# Side-chain requirements at an antibody interface with a KTSC domain-containing protein

## The site and the starting design

The site posed a problem of mixed chemistry: a binder had to cover nonpolar side chains on a largely helical surface while accommodating the arginines, lysine and exposed backbone around them. The target was a KTSC domain-containing protein from the Klebsiella/Raoultella group, and the binder was an antibody Fv. All structures and binding effects came from computation rather than measurement.

Target sequence: MDHQPVKSSRIASIAYDEASGILEIRFHDATTLRYEKVPERIYRLFLQVVSKGRFYDGVIKGKFTEHRGSSR

Starting design: VH: QVQLVQSGAEVKKPGASVKVSCKASGYTFTSYYIHWVRQAPGQGLEWMGYINSDSGNTKYAQNFQDRVTMTRDTSISTAYMELSRLRSDDTAVYYCARSYYWDGVSLGMDYWGQGTTVTVSS VL: DIVMSQSPSSLSASVGDRVTITCKSSQSVLFSHLGLNLLAWYQQKPGKSPKLLIYWASFLQSGVPDRFSGSGSGTDFTLTISSLQPEDFATYYCQQYYKGDTFGQGTKLEIK

Predicted structure:
């Protein structure tokens, strides 16, 4: 997925796959989280807002199901 | 799991005051506003005001401005609404509800307490 | 204050029907900076607390069935139930949170 770097103390970059509706968030601590069924408008807002950390905590976390795909 | 648990039913006489509590659990209390909304029997929802759980700053609906006080205690994650000079038409179910604010925007009230019935009768 | 008017006040419908409830605000509820209509829809069953269905006019709250949808912008908004189920018997409220917070008067949905 193509990650867009963002200005945040917590979040390093975000990516979105329009076909699947998966939002991927990479944190500065190397943690990567994925959320499913995320509307594209939410991704566009995420890029736009000033406080990325607050947006994540209030709009993404607990509002969309965390995607648990296959891993290593 | 997010929960808002309210204090029990109250019966009051006209002219008295009532204080309803709303204890939050399962989330960071200071990250959310707490709203108070009431519903008289057979009627719709009426917004009373909110409190910023972090700062303690409040906003009240105009028709409650002179009778309502909203407070909170962050050490026990609890919000309070006190309504004074009660009248019979204050008989209602009183709800607390949380909302998240950022950059001047809210997501609406995503979790509600179970409601507290307040009956005001002579 | 922004006044919210719902239509109809009540309606009856059969299981499987498509149901439409409208909400009009006396002023625009568009937060133009982010292009968000600050409007929510709630469902309330008798004796229960309201449940958030839709936020920002068209975004479905987590755990809400996808037969519920919201549309509209500015001052005119619609809640749609695409295939009515027996458990959808309830009263529905719109609420603006752009300037202050105000609820519509409610729409009671009865299942035939």
């Amino acid at each position: 997925m193509d990650h867009q770097p963002v200005k945040s103390s917590r979040i390093a970059s975000i990516a979105y796959d329009e076909a699947s509706g998966i939002l991927e968030i990479r944190f500065h601590d190397a943690t990567t989280l994925r959320y499913e069924k995320v509307p594209e408008r939410i991704y566009r807002l995420f890029l736009q807002v000033v406080s990325k950390g607050r947006f994540y905590d209030g709009v993404i976390k607990g509002k969309f199901t965390e995607h648990r795909g296959s891993s290593r | 799991q997010v929960q808002l648990v309210q204090s029990g039913a109250e019966v009051k006489k006209p002219g008295a005051s009532v204080k309803v509590s709303c204890k939050a659990s399962g989330y960071t209390f200071t990250s959310y506003y707490i709203h108070w909304v009431r519903q008289a029997p057979g009627q719709g929802l009426e917004w009373m005001g909110y409190i910023n759980s972090d700062s303690g700053n409040t906003k009240y609906a105009q028709n409650f401005q002179d009778r309502v006080t909203m407070t909170r205690d962050t050490s026990i994650s609890t919000a309070y609404m006190e309504l004074s000079r009660l009248r019979s038409d204050d008989t209602a179910v009183y709800y607390c509800a949380r909302s998240y604010y950022w950059d001047g925007v809210s997501l609406g009230m995503d979790y509600w307490g179970q409601g507290t019935t307040v009956t005001v009768s002579s | 204050d922004i006044v919210m008017s719902q239509s109809p006040s009540s309606l009856s419908a059969s299981v499987g029907d498509r149901v439409t409830i409208t909400c009009k605000s006396s002023q625009s509820v568009l937060f133009s900076h982010l292009g968000l209509n600050l409007l929510a829809w709630y469902q309330q069953k008798p004796g229960k607390s309201p449940k958030l269905l839709i936020y920002w006019a068209s975004f479905l709250q987590s755990g809400v069935p996808d037969r519920f949808s919201g549309s509209g912008s500015g001052t005119d908004f619609t809640l749609t139930i695409s295939s009515l189920q027996p458990e959808d018997f309830a009263t529905y409220y719109c609420q603006q949170y752009y300037k202050g917070d105000t609820f519509g008067q409610g729409t009671k949905l009865e299942i035939k």

Numbering is sequential along each chain, and binder residues are marked VH or VL. Initially, CDR-H3 lay against the target between V49 and K63, while CDR-L1 and CDR-L2 covered target R41, I42 and L45. Each variant was compared with the template, meaning the best design up to that point.

## CDR-L2 and CDR-H1 at the basic residues

Predicted engagement of the target by the VL S58→D variant intensified. The serine in CDR-L2 had made no consistent contact, whereas the aspartate formed a salt bridge with target R41. Pairing an otherwise idle position with a nearby positive charge probably accounted for the gain. The mutation was carried forward.

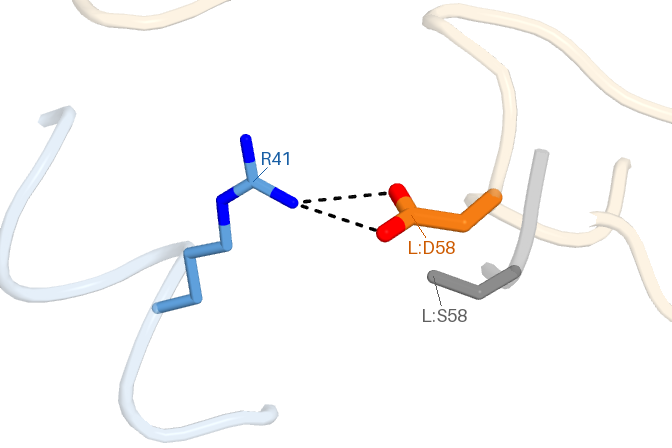
VL S58→D beside target R41, with the old side chain in gray, the new one in orange and the target in blue. Dashes in these pictures mark polar contacts in a single prediction; a bond that most other predictions lack is treated as absent in the text.

Modelled binding after VL S62→N was on par with that of the template. The serine had only grazed target K63, while the asparagine rested against it and hydrogen-bonded to its backbone. A new hydrogen bond often just replaces one with water, which may explain the lack of benefit. Serine was retained.

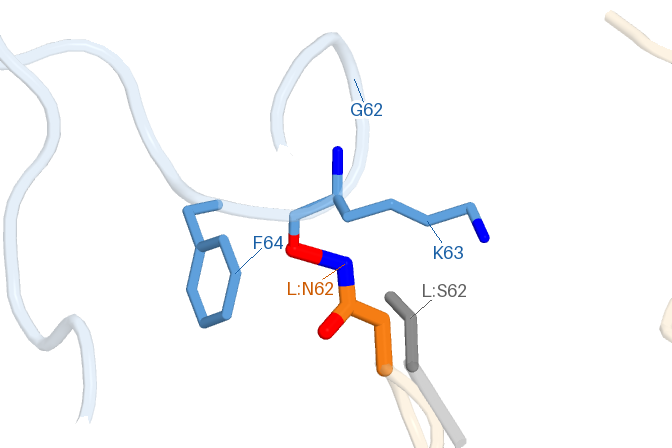
VL S62→N with target G62, K63 and F64.

VH S31→I rendered the binder neither more nor less potent in the predictions. In CDR-H1, a backbone hydrogen bond to target R54 gave way to packing against target R54 and D57. VH Y32 gained contacts with target G58, and VH D54 formed a salt bridge with target R54, but VH Y100 and Y101 lost their hydrogen bonds to that arginine. Gains and losses apparently cancelled, and the template was unchanged.

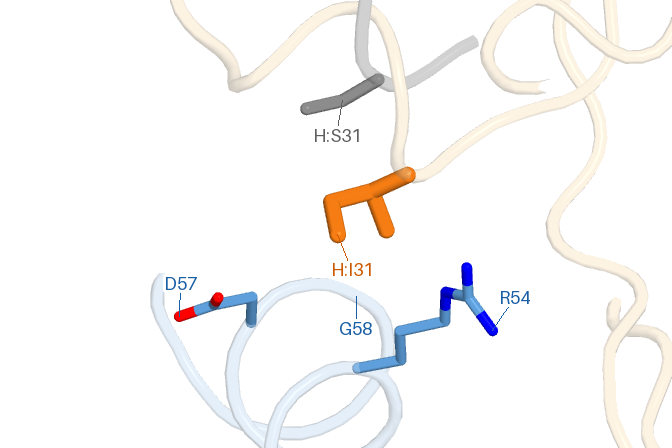
VH S31→I with target R54, D57 and G58.

## The VH loops around target V49 to V59

In a word, the prediction for VH Y100→E was worse. The CDR-H3 tyrosine had lain across target R54, D57 and G58 and hydrogen-bonded to the R54 backbone. Glutamate kept only the packing against R54, and VH W102 lost contact with target V59. The smaller side chain probably covered this helix poorly, and its charge may have been unwelcome near target D57. Tyrosine stayed.

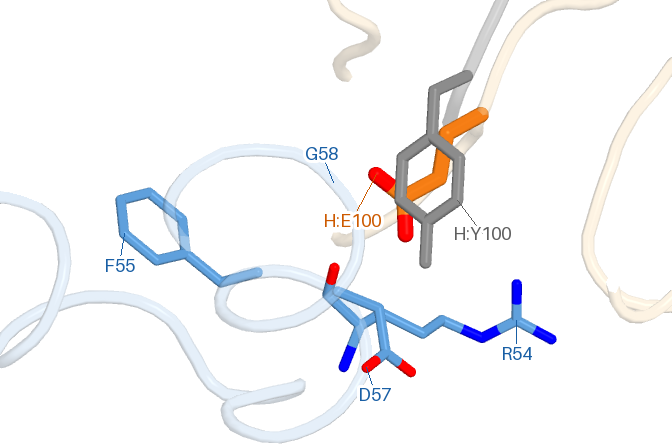
VH Y100→E with target R54, F55, D57 and G58.

Following VH Y101→F, computed binding was essentially unaltered. Packing against target R54 was lost, but the hydrogen bond to it survived because it came from the binder's backbone. The hydroxyl therefore seemed dispensable, although the variant was not adopted.

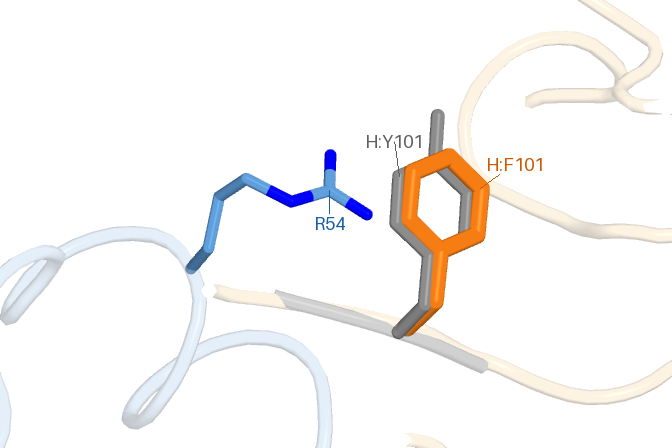
VH Y101→F beside target R54.

Predicted engagement by the VH D103→H variant waned sharply. The aspartate had fitted against a target loop, hydrogen-bonding to the backbone of V50 and S51 and to the S51 side chain. A bulkier, largely neutral ring plausibly could not replace the carboxylate in this network. However, the variant could not be placed reliably on the target, so its own contacts offered no explanation. It was discarded.

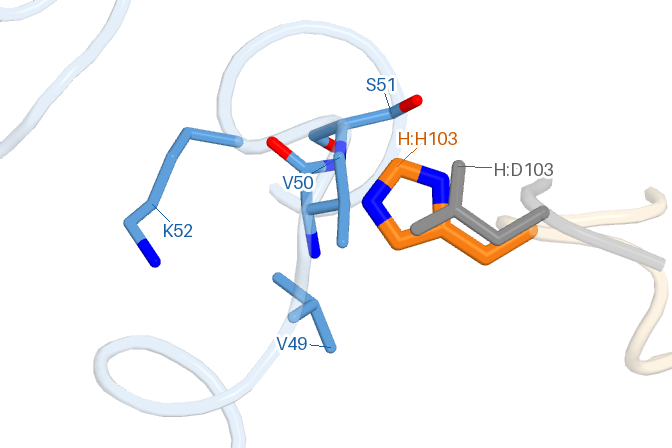
VH D103→H, laid onto the template's pose, with target V49, V50, S51 and K52.

Modelled binding after VH W102→P was far worse than that of the template. Tryptophan had occupied the nonpolar patch formed by target V49, F55 and V59 and also touched R54, whereas proline made no lasting contact. In addition, VH R98 came close to the like-charged target K63. Lost hydrophobic burial was the likeliest cause, perhaps compounded by proline's restriction of the loop backbone. The template kept tryptophan.

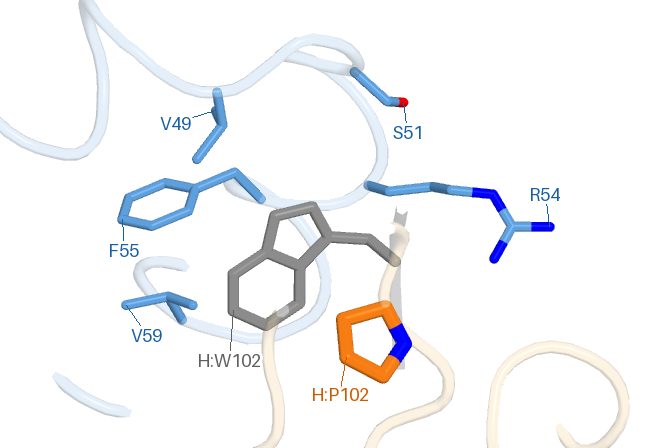
VH W102→P with target V49, S51, R54, F55 and V59.

VH S31→D left the binder's expected potency about the same. Aspartate preserved the backbone hydrogen bond to target R54 and added a salt bridge with it. The cost of stripping water from both charges may have offset their attraction, though the contacts did not reveal why this pair differed from the one at target R41. Serine was kept.

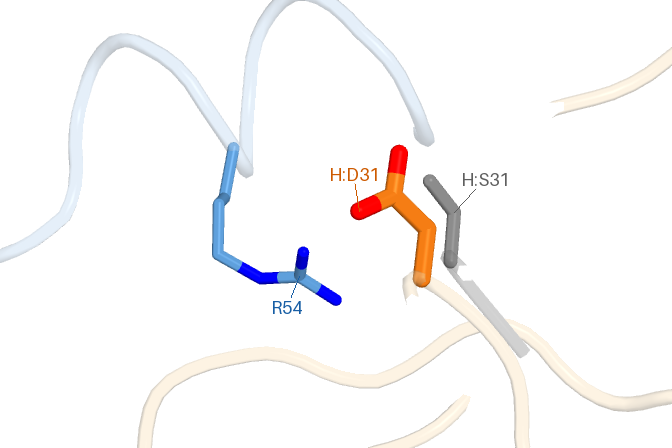
VH S31→D beside target R54.

## CDR-L1 and CDR-H3 along the target helices

The one-word summary of the prediction for VL L34→Y was better. In the template, this CDR-L1 leucine touched target Q48 and V49, and tyrosine kept both while also reaching L45. Hydrogen bonds appeared from the VL H33 backbone to target Q48 and from VL Q61 to target K63. The broader ring probably covered the helix more completely, with possible help from these polar contacts. This variant became the template.

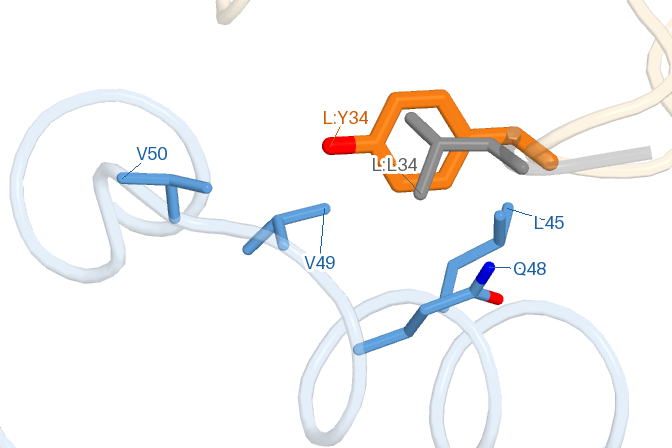
VL L34→Y with target L45, Q48, V49 and V50.

Following VH Y100→K, computed binding was greatly reduced. Lysine hydrogen-bonded to the backbone of target D57 and touched G58, but gave up the tyrosine's hold on R54. Hydrogen bonds from VH S31 and Y101 to target R54, and from VH D103 to target V50, also disappeared. Since both an acid and a base had fared badly here, the shared problem was probably the exchange of a ring for a flexible, charged chain. The mutation was dropped.

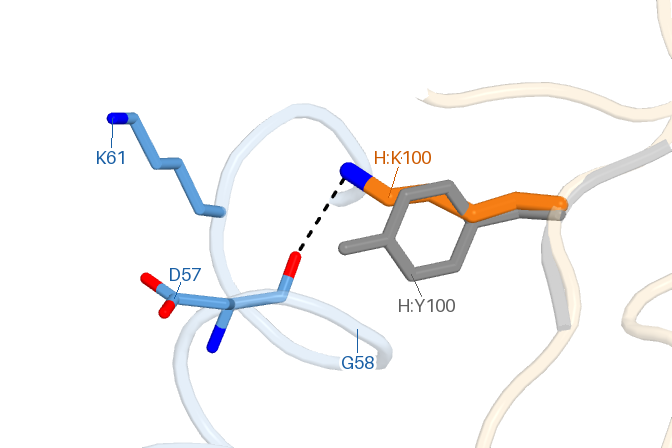
VH Y100→K, with the template laid onto the variant's pose, near target D57, G58 and K61.

Predicted engagement by the VL L36→E variant waned. Glutamate still touched target L45, as leucine had, and formed a salt bridge with target R41. Elsewhere, VH L107 parted from target V59 and VL Q61 lost its hydrogen bond to target K63. A carboxylate beside nonpolar L45 may have cost more than the bridge returned, particularly as VL D58 already paired with that arginine. Leucine remained.

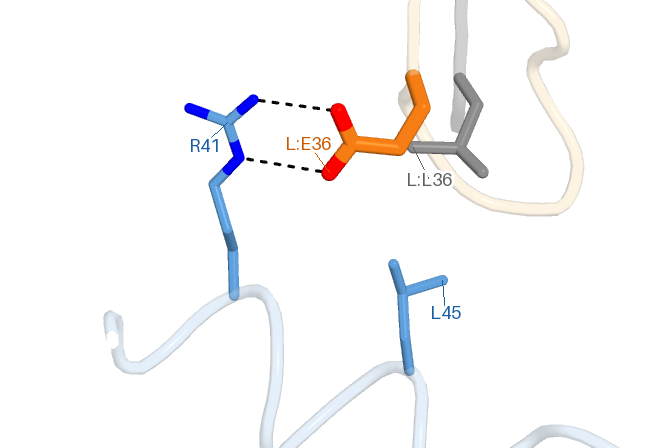
VL L36→E with target R41 and L45.

Modelled binding after VH D103→L was worse than that of the template. The aspartate's hydrogen bonds to target V50 and S51 vanished, leucine found no stable contact, and VH S31 lost its bond to target R54. Together with the histidine variant, this suggested that the target loop called for a compact hydrogen-bond acceptor. Aspartate was retained.

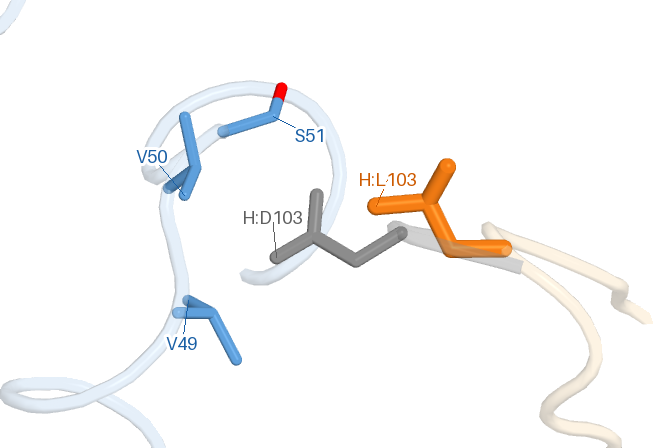
VH D103→L with target V49, V50 and S51.

## The CDR-H3 aromatic residues and the CDR-L2 flank

VH W102→F rendered the binder more potent in the predictions. Phenylalanine contacted the same target residues as tryptophan, namely V49, F55 and V59, and neighbouring VH Y101 settled against target R54. The smaller ring may have fitted the patch more comfortably while preserving the burial that proline had lost, but such similar contacts left the cause uncertain. The mutation joined the template.

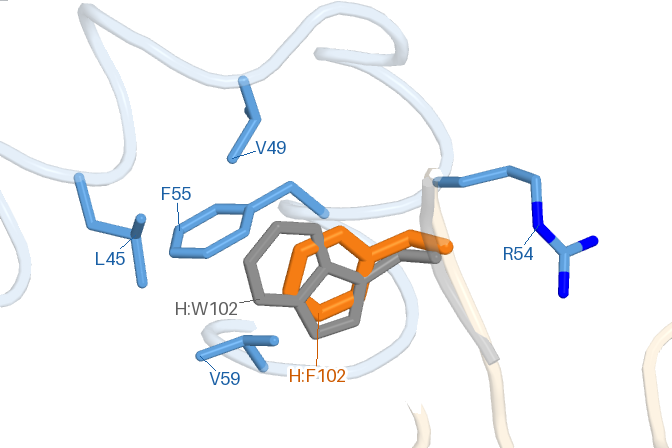
VH W102→F with target L45, V49, R54, F55 and V59.

In a word, the predicted effect of VH Y101→F on this template was neutral. Both residues lay against target R54 and hydrogen-bonded to it through their own backbone. The hydroxyl again appeared to contribute little, and tyrosine stayed.

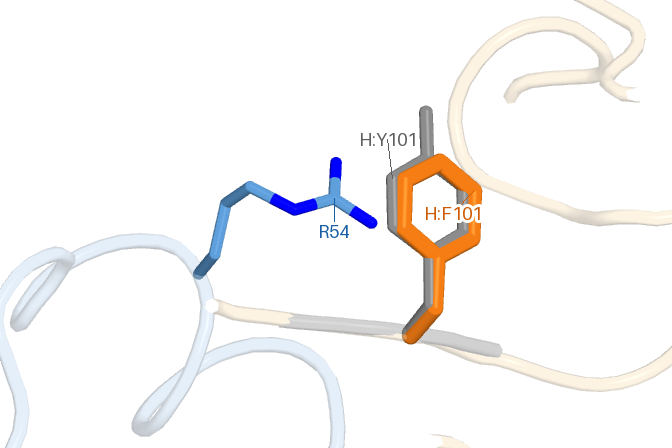
VH Y101→F next to target R54.

Following VH Y100→F, computed binding was effectively unaltered. Phenylalanine lost the hydrogen bond to the target R54 backbone but still covered R54, D57 and G58. Set against the glutamate and lysine variants, this implied that the ring mattered more than its hydroxyl. The template did not change.

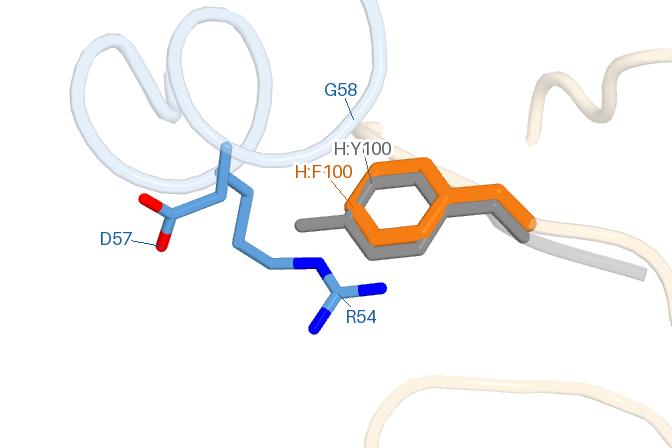
VH Y100→F with target R54, D57 and G58.

Predicted engagement by the VL Q61→Y variant persisted at about the same level. A hydrogen bond from CDR-L2 to target K63 was exchanged for packing against that lysine. VL S62 gained a hydrogen bond to the K63 backbone, while VH Y100 lost contact with target D57. These changes seemed to balance, and glutamine was kept.

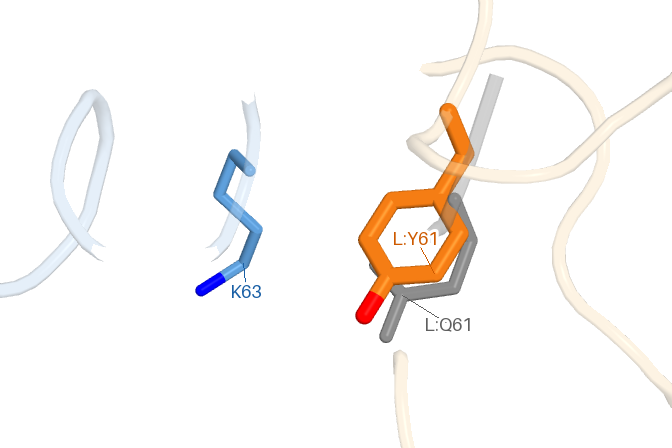
VL Q61→Y beside target K63.

## The assembled interface

The best design of the series carried VL S58→D/VL L34→Y/VH W102→F. Its predicted binding was far better than that of the starting design, and its interface was modelled with confidence.

Final design: VH: QVQLVQSGAEVKKPGASVKVSCKASGYTFTSYYIHWVRQAPGQGLEWMGYINSDSGNTKYAQNFQDRVTMTRDTSISTAYMELSRLRSDDTAVYYCARSYYFDGVSLGMDYWGQGTTVTVSS VL: DIVMSQSPSSLSASVGDRVTITCKSSQSVLFSHYGLNLLAWYQQKPGKSPKLLIYWADFLQSGVPDRFSGSGSGTDFTLTISSLQPEDFATYYCQQYYKGDTFGQGTKLEIK

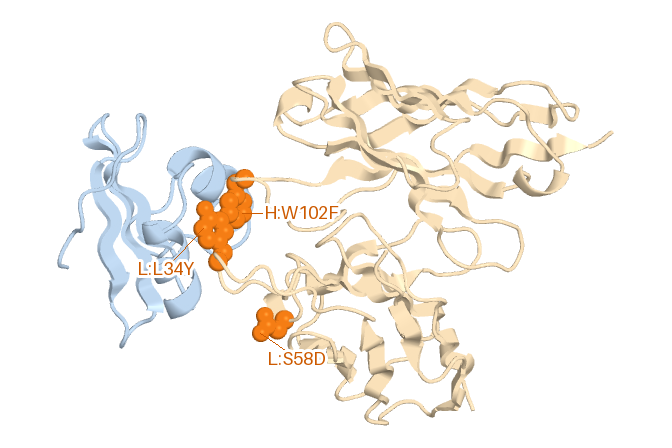
The whole final complex, with the target in pale blue, the binder in pale orange and the side chains that differ from the start as orange spheres.

The predictions favored an interface carried by three CDR-H3 positions. These were an aromatic ring at VH 100, either tyrosine or phenylalanine, across target R54, D57 and G58; another at VH 102, preferably phenylalanine, on target V49, F55 and V59; and aspartate at VH 103 against target V50 and S51. On the VL side, they favored tyrosine at VL 34 and leucine at VL 36 around target L45, with aspartate at VL 58 facing target R41. VH 31, VH 101, VL 61 and VL 62 tolerated the mutations tried without benefit.

The predictions disfavored charged side chains at VH 100, proline at VH 102, histidine or leucine at VH 103, and glutamate at VL 36. An added salt bridge was no guarantee of improvement: the one they favored came from a previously unused position and sacrificed no nonpolar contact.